Tuning a nanobody against a DUF4180 protein

The target was a DUF4180 domain-containing protein from the Sinorhizobium/Ensifer group.

Target sequence: MEQLIEIANTRILQCADEGTPLRAAGDANDFLGDAWAHTADMLAIPVARLGPDFLDLSTRVAGEVFQKFVNYRMKCAIVGDISVALEGSKALRDFVRETNKGNALWFVRDFDELRIKLAGAA

Starting nanobody, numbered sequentially along the chain: QVQLQESGGGLVEAGGSLRLSCLGSGLISSFLAVGWFRQAPGKEREFVASITWRGGSTNYADSVKGRFTISRDNAKNTVYLQMSSLKPEDTAVYYCAGKYRQNTQVWGQGTQVTVSS

Backbone model:
């Protein structure tokens, strides 16, 4: 079950671990619609909801999904452990490092890390 | 230009039912989602229910769960809100709204629902 929570004045829709996997840009529509219904500023999407090709940057799945979130002005945090994927891909390590410096899209290990990043960004 | 028009409001006794309709003109399939909001006099507009156009994912406010059902008919470009077990606190102007591309929202004119005790 998804849940709306507030951290550092940011309204976050915590997406459920179970549900339609995020396999392509079209799948992002349901996430955005649910965020709209809850008046959320940010989607927190657990790693369990990612499709099998999401973290493979050569498929362009992540890029297309994130561009759609940007177009709808929806911030996003991917929450969970992606260390295995990071070990296997320099491109992913570089992407995560750079995107975590911004304020639109983050990869965090858990909600404690998300809370820290939101407090620093406020 | 896409427009939304509500219908089906009216006066109903507590415990009764109403069905609201939201008819879209233009390409309603271009909406990310369509939903219902309501505003009682002197109160802020509040979310009631929504449905995503492609996936059919639904959301409901806690105050209406189990009593209201949102649905869509793609062939008729229409979204429905079936309201049952109505209470006086459901009295409000009900608005249909759509989330459109580029973060744009489209609103209908509203339809009055009045629930008498």
């Amino acid at each position: 079950m998804e849940q709306l929570i507030e951290i550092a004045n940011t309204r976050i829709l915590q997406c459920a671990d179970e549900g339609t996997p995020l396999r392509a840009a079209g799948d992002a529509n349901d996430f955005l619609g649910d965020a709209w219904a809850h008046t959320a500023d940010m989607l927190a999407i657990p790693v369990a909801r990612l499709g099998p090709d999401f973290l493979d940057l050569s498929t362009r799945v992540a890029g297309e999904v994130f561009q759609k979130f940007v177009n709808y002005r929806m911030k996003c945090a991917i929450v969970g452990d992606i260390s295995v994927a990071l070990e296997g891909s320099k491109a992913l390590r570089d992407f995560v490092r750079e995107t975590n410096k911004g304020n639109a899209l983050w990869f965090v290990r858990d909600f404690d890390e998300l809370r820290i990043k939101l407090a620093g960004a406020a | 230009q896409v427009q939304l028009q509500e219908s089906g409001g009216g006066l109903v006794e507590a415990g009764g039912s109403l069905r609201l309709s939201c008819l879209g003109s233009g390409l309603i399939s271009s909406f990310l989602a369509v939903g219902w909001f309501r505003q009682a006099p002197g109160k802020e507009r509040e979310f009631v229910a929504s449905i995503t156009w492609r996936g059919g994912s639904t959301n409901y406010a806690d105050s209406v769960k189990g009593r209201f059902t949102i649905s869509r008919d793609n062939a008729k470009n229409t979204v429905y809100l079936q309201m049952s077990s109505l209470k006086p606190e459901d009295t409000a102007v009900y608005y249909c709204a759509g989330k459109y591309r580029q973060n744009t929202q489209v609103w209908g004119q509203g339809t009055q629902v009045t629930v008498s005790s």

All structures and binding outcomes here came from computer prediction rather than measurement.

The first mutant combined R54N in CDR2 with Y100F in CDR3. The binder's Arg54 had only brushed target Asn29, and its Tyr100 had only brushed target Tyr72. Predicted affinity was lower than for the starting design, which remained the incumbent. The mutant could not be placed reliably, and the faint original contacts did not explain the loss.

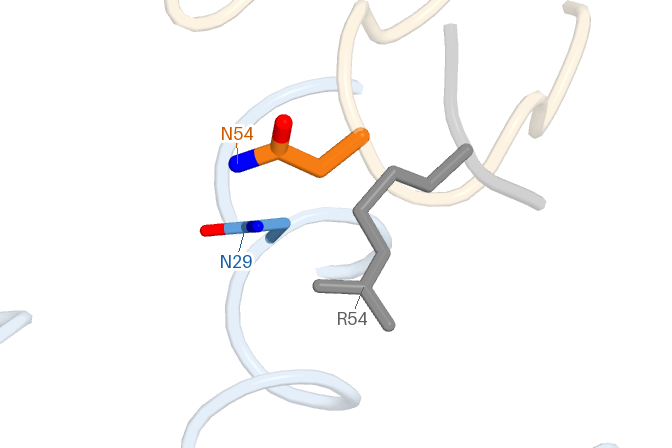
R54N near target Asn29, with the old side chain in gray, the new one in orange and target residues in blue. Each close-up shows one of several predicted models, with close polar atoms joined by dashes; the discussion ignores those that don't recur across predictions.

L32D changed a CDR1 leucine that rested against the target's Asn29, Leu32 and Tyr72. Computed binding went down sharply, and no dependable pose emerged. The likely cause was putting a charged group, which is costly to strip of water, against a largely nonpolar patch.

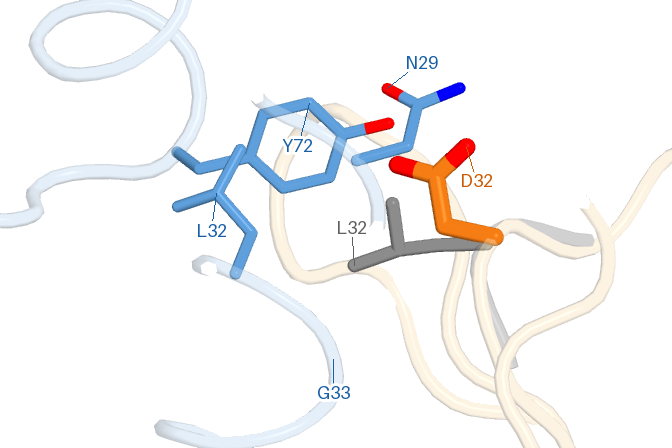
L32D overlaid on the incumbent's pose, with target Asn29, Leu32, Gly33 and Tyr72.

The next mutant paired L32F, at that same patch, with S50L, at a CDR2 serine lying against target Trp36. The pair was expected to reduce affinity, and its position on the target was uncertain. Both new side chains were hydrophobic but larger than the originals, so crowding at either site was plausible.

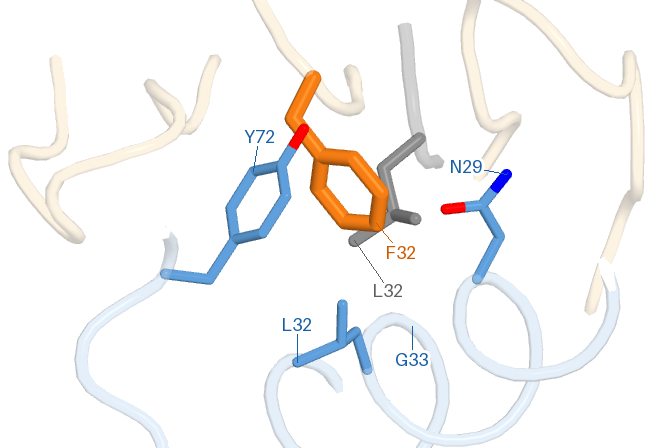
L32F beside target Asn29, Leu32, Gly33 and Tyr72.

R54S was tested alone, replacing the arginine that grazed target Asn29. Predicted affinity was lower, with no trustworthy pose. Arg54 evidently contributed something in the starting design, though its slight contact did not show what.

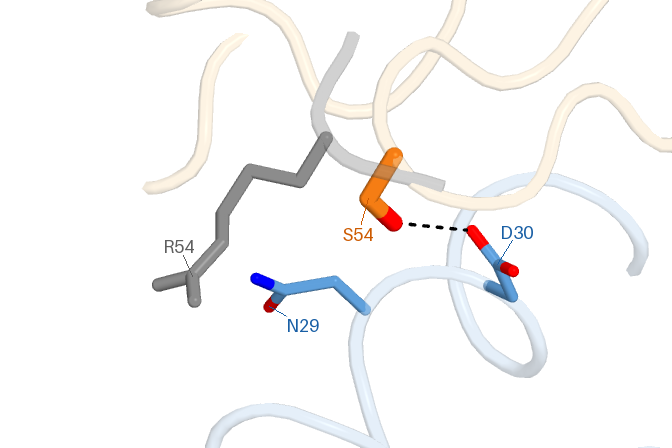
R54S near target Asn29 and Asp30.

V34L, G35M and R101Y came together. The binder's Val34 and Gly35, in CDR1, lay at the fringe of target Trp36, while its Arg101 skimmed target Tyr72. Computed binding fell steeply, and the binding mode was unresolved. Methionine may have lacked room where glycine had no side chain, but the other changes could also have been responsible.

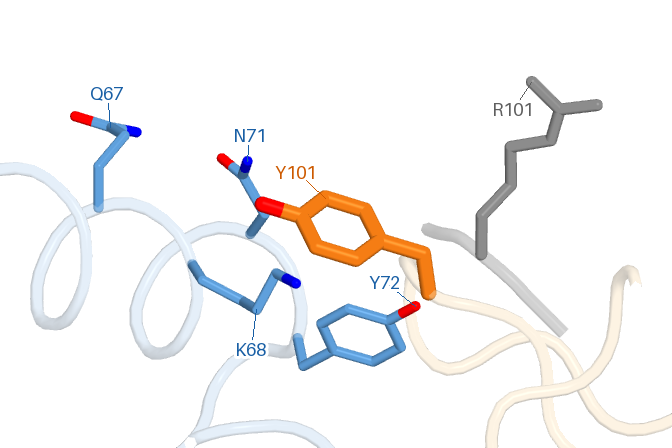
R101Y overlaid on the incumbent's pose, with target Gln67, Lys68, Asn71 and Tyr72.

Another mutant carried S50Q, S57Y and K99D. The binder's Ser50 and Lys99 both leaned on target Trp36, and its Ser57 touched target Asp30 and hydrogen-bonded to Asp34. Predicted affinity was much lower, without a convincing pose. Enlarging the serines could have disrupted a close fit, and aspartate probably made a poorer neighbor for tryptophan than lysine's long carbon chain.

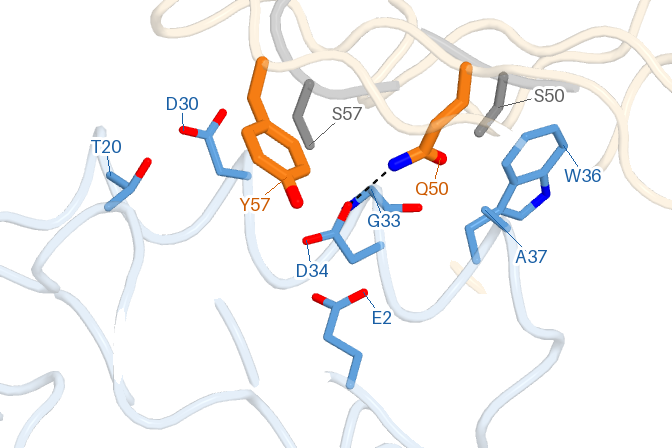
S50Q and S57Y, with target residues including Asp30, Asp34 and Trp36.

V34A, K99L and N103Q followed. On the binder, Val34 was just within reach of target Trp36, Lys99 lay against that ring, and Asn103 met target Tyr72. These changes were expected to reduce affinity, so the starting design still stood. With no reliable pose, the cause was unclear, but a hydrophobic residue at position 99 was not enough in this combination.

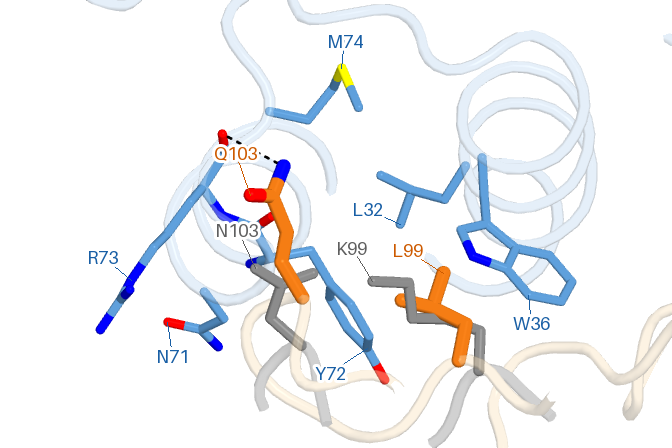
N103Q and K99L, with target residues including Trp36, Asn71 and Tyr72.

T52I and K99Y altered CDR2 and CDR3 together. The binder's Thr52 had hydrogen-bonded to target Asp30 and nestled against Asp30 and Gly33, while its Lys99 contacted Trp36. Computed binding went up, and this mutant became the incumbent. Ile52 gave up the hydrogen bond and settled against target Asn29, while Tyr99 reached the target's Leu32, Trp36 and Tyr72. Elsewhere, binder Ser57 hydrogen-bonded to Asp30, Arg101 leaned on Tyr72, and Gln102 made a backbone-to-backbone hydrogen bond with target Asn71. A broad ring seemed well suited to this aromatic patch, although neither change was tested alone.

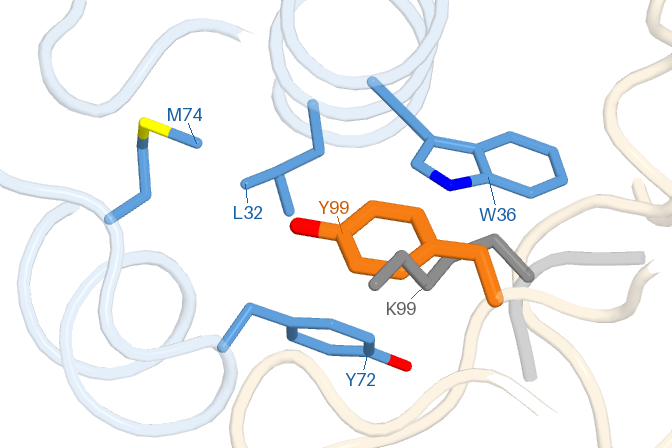
K99Y among target Leu32, Trp36, Tyr72 and Met74.

The next mutant combined Y99K with Q102L. Binder Tyr99 spanned the target's Leu32, Trp36 and Tyr72, and Gln102, besides its backbone bond to Asn71, lay against target Arg73 and hydrogen-bonded to it. Predicted affinity was far lower, and the pose became uncertain. Losing both the ring and a side chain capable of hydrogen bonding probably loosened CDR3's hold.

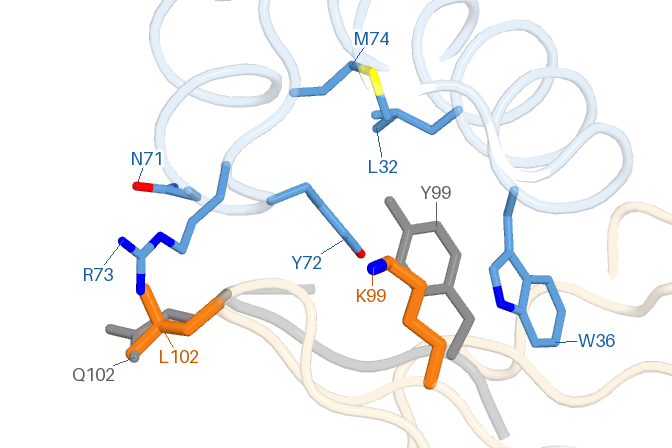
Y99K and Q102L, with target residues including Trp36, Tyr72 and Arg73.

Y100R and R101E changed adjacent CDR3 residues. Tyr100 made only glancing contact with target Tyr72, while Arg101 rested on it. The pair was expected to enhance affinity and was carried forward. Arg100 remained peripheral, but Glu101 touched both Asn71 and Tyr72, and binder Ile52 gained contact with target Gly33. Slightly broader packing may have helped, though no salt bridge appeared to account for the gain.

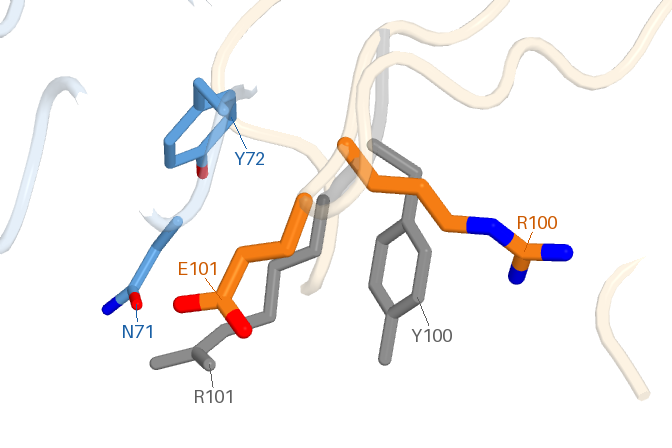
R101E and Y100R near target Asn71 and Tyr72.

Y99K was then paired with Q102R, replacing the binder's ring on the aromatic patch and the glutamine bonded to target Asn71 and Arg73. Computed binding went down. Lys99 reached only Trp36. Arg102 kept the backbone bond to Asn71 but lost the hydrogen bond to Arg73 and brought a positive charge close to it. Reduced packing and charge repulsion were both plausible causes.

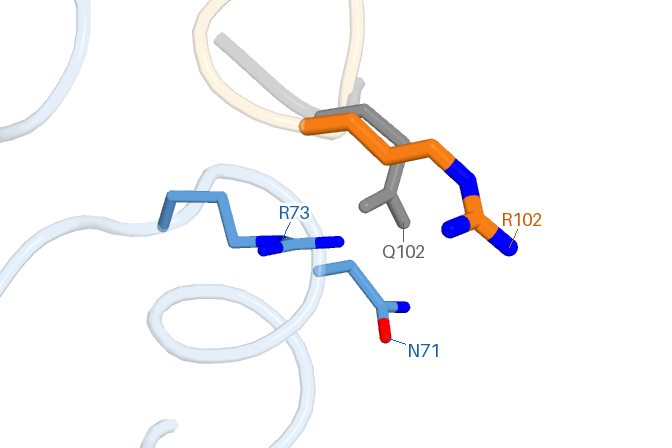
Q102R beside target Asn71 and Arg73.

R54N returned alongside Q105E. Binder Arg54 now had no consistent contact, whereas Gln105 in CDR3 lay against target Trp36 and hydrogen-bonded to it. Predicted affinity was essentially unchanged, and the incumbent stayed. Asn54 found no steady partner, and Glu105 preserved both interactions, presumably because either an amide or a carboxylate can accept a hydrogen bond from tryptophan. Binder Gln102 added a backbone hydrogen bond with target Arg73, while Ile52 lost contact with Gly33.

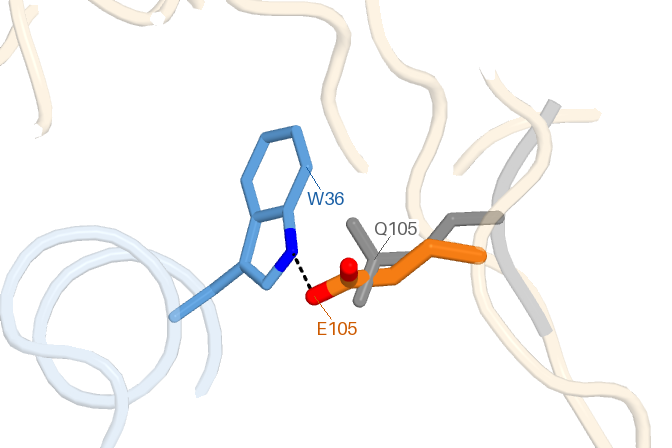
Q105E next to target Trp36.

V34G, G35M and S57G made up the next mutant. The binder's Val34 and Gly35 bordered target Trp36, and its Ser57 hydrogen-bonded to Asp30. Computed binding dropped heavily, with no credible pose. Both mutants containing G35M had fared poorly, which suggested crowding, but the new glycines could also have loosened the fold, and one removed the serine hydroxyl.

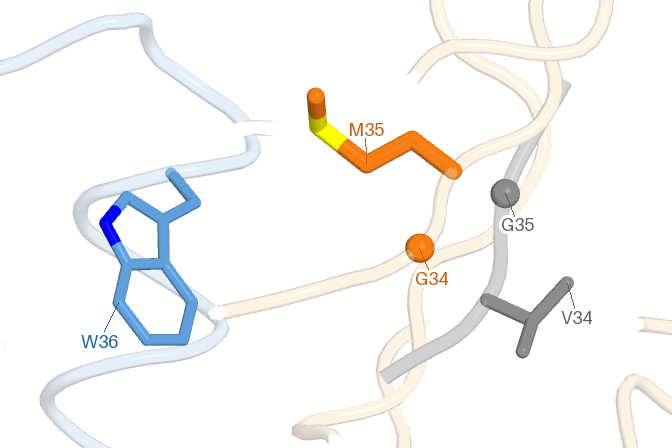
G35M and V34G near target Trp36.

Another mutant brought together R54N, G55S and E101P. Neither Arg54 nor Gly55 in the binder touched the target consistently, while Glu101 lay against target Asn71 and Tyr72. Predicted affinity was higher, making this the new incumbent. Asn54 now rested on target Asn29, and Ser55 hydrogen-bonded to Asp30 as Ser57 let go of it. Pro101 kept only the Tyr72 contact and may have stiffened CDR3. Since R54N had appeared in mutants with lower, similar and higher computed binding, its value probably depended on the accompanying changes.

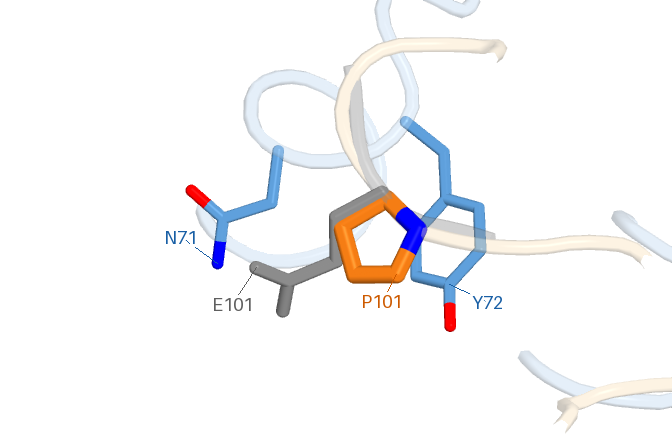
E101P beside target Asn71 and Tyr72.

N54R, S55G and Y99K restored starting residues in the binder. Asn54 had been touching target Asn29, Ser55 bonding to Asp30, and Tyr99 covering the target's Leu32, Trp36 and Tyr72. The combination was expected to reduce affinity. Arg54 only grazed Asn29, Gly55 had no stable contact, and Lys99 reached Trp36 and Tyr72 but missed Leu32. Binder Ser57 regained its bond to Asp30, which apparently could not offset the thinner contacts in both loops.

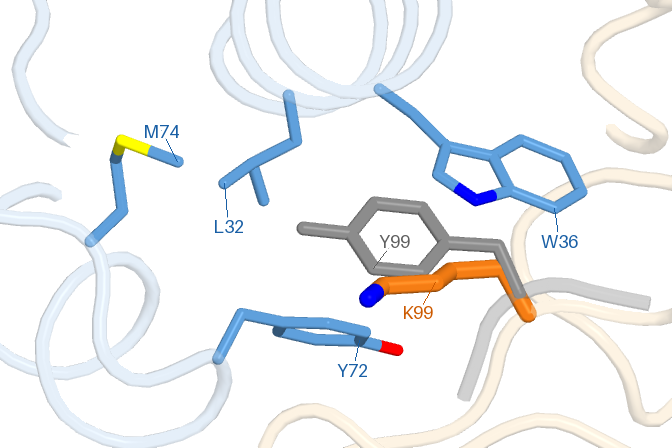
Y99K among target Leu32, Trp36, Tyr72 and Met74.

A33G removed the methyl group of a CDR1 alanine that sat against target Trp36. Computed binding went up, and the change was kept. Gly33 in the binder scarcely met the ring, while Ser57 recovered its hydrogen bond to target Asp30 and Ile52 lost a contact with that aspartate. The contacts alone did not explain the gain, though extra room or backbone freedom may have let the binder settle better.

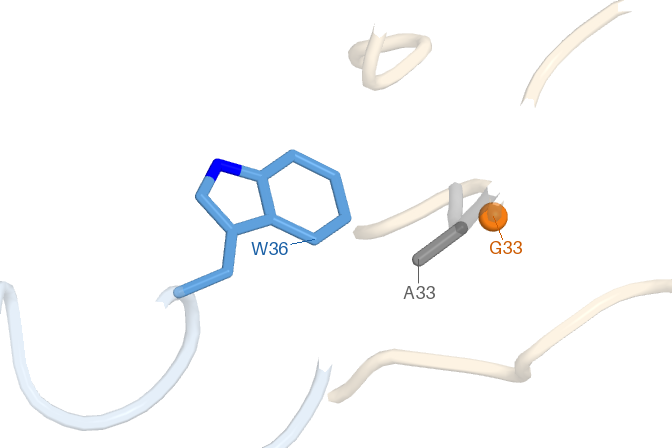
A33G next to target Trp36.

That mutant was the best design overall, with a confidently modelled interface and much higher predicted affinity than the start. It carried A33G, T52I, R54N, G55S, K99Y, Y100R and R101P, the last by way of glutamate.

Final sequence: QVQLQESGGGLVEAGGSLRLSCLGSGLISSFLGVGWFRQAPGKEREFVASIIWNSGSTNYADSVKGRFTISRDNAKNTVYLQMSSLKPEDTAVYYCAGYRPQNTQVWGQGTQVTVSS

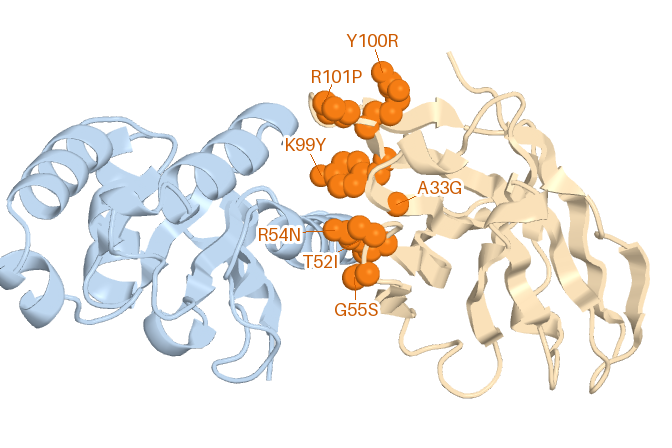
The final complex, with the target in pale blue, the binder in pale orange and side chains that differ from the start as orange spheres.

The predictions favored a close fit around the target's Leu32, Trp36 and Tyr72. Binder Tyr99 spanned all three, with Leu32 and Pro101 also meeting Tyr72, and Phe37, Ser50, Ala97 and Gln105 surrounding Trp36. The preferred side chains were an aromatic at binder position 99, leucine at 32, and small residues at 33, 35 and 50.

Around that center, the models favored neutral polar partners. Binder Ser55 and Ser57 hydrogen-bonded to target Asp30, Asn59 to Asp34, Asn54 to the backbone of Gly26, and Gln102 to Asn71 and Arg73. Binder Ile52 added nonpolar contact with target Asn29 and Gly33, as did Phe47 with Ala37.

The clearest thing to avoid, by these predictions, was aspartate at binder position 32. Bulk at 35 or 50, a return to lysine at 99, and leucine or arginine at 102 also accompanied lower computed binding, although each was tested only alongside other changes.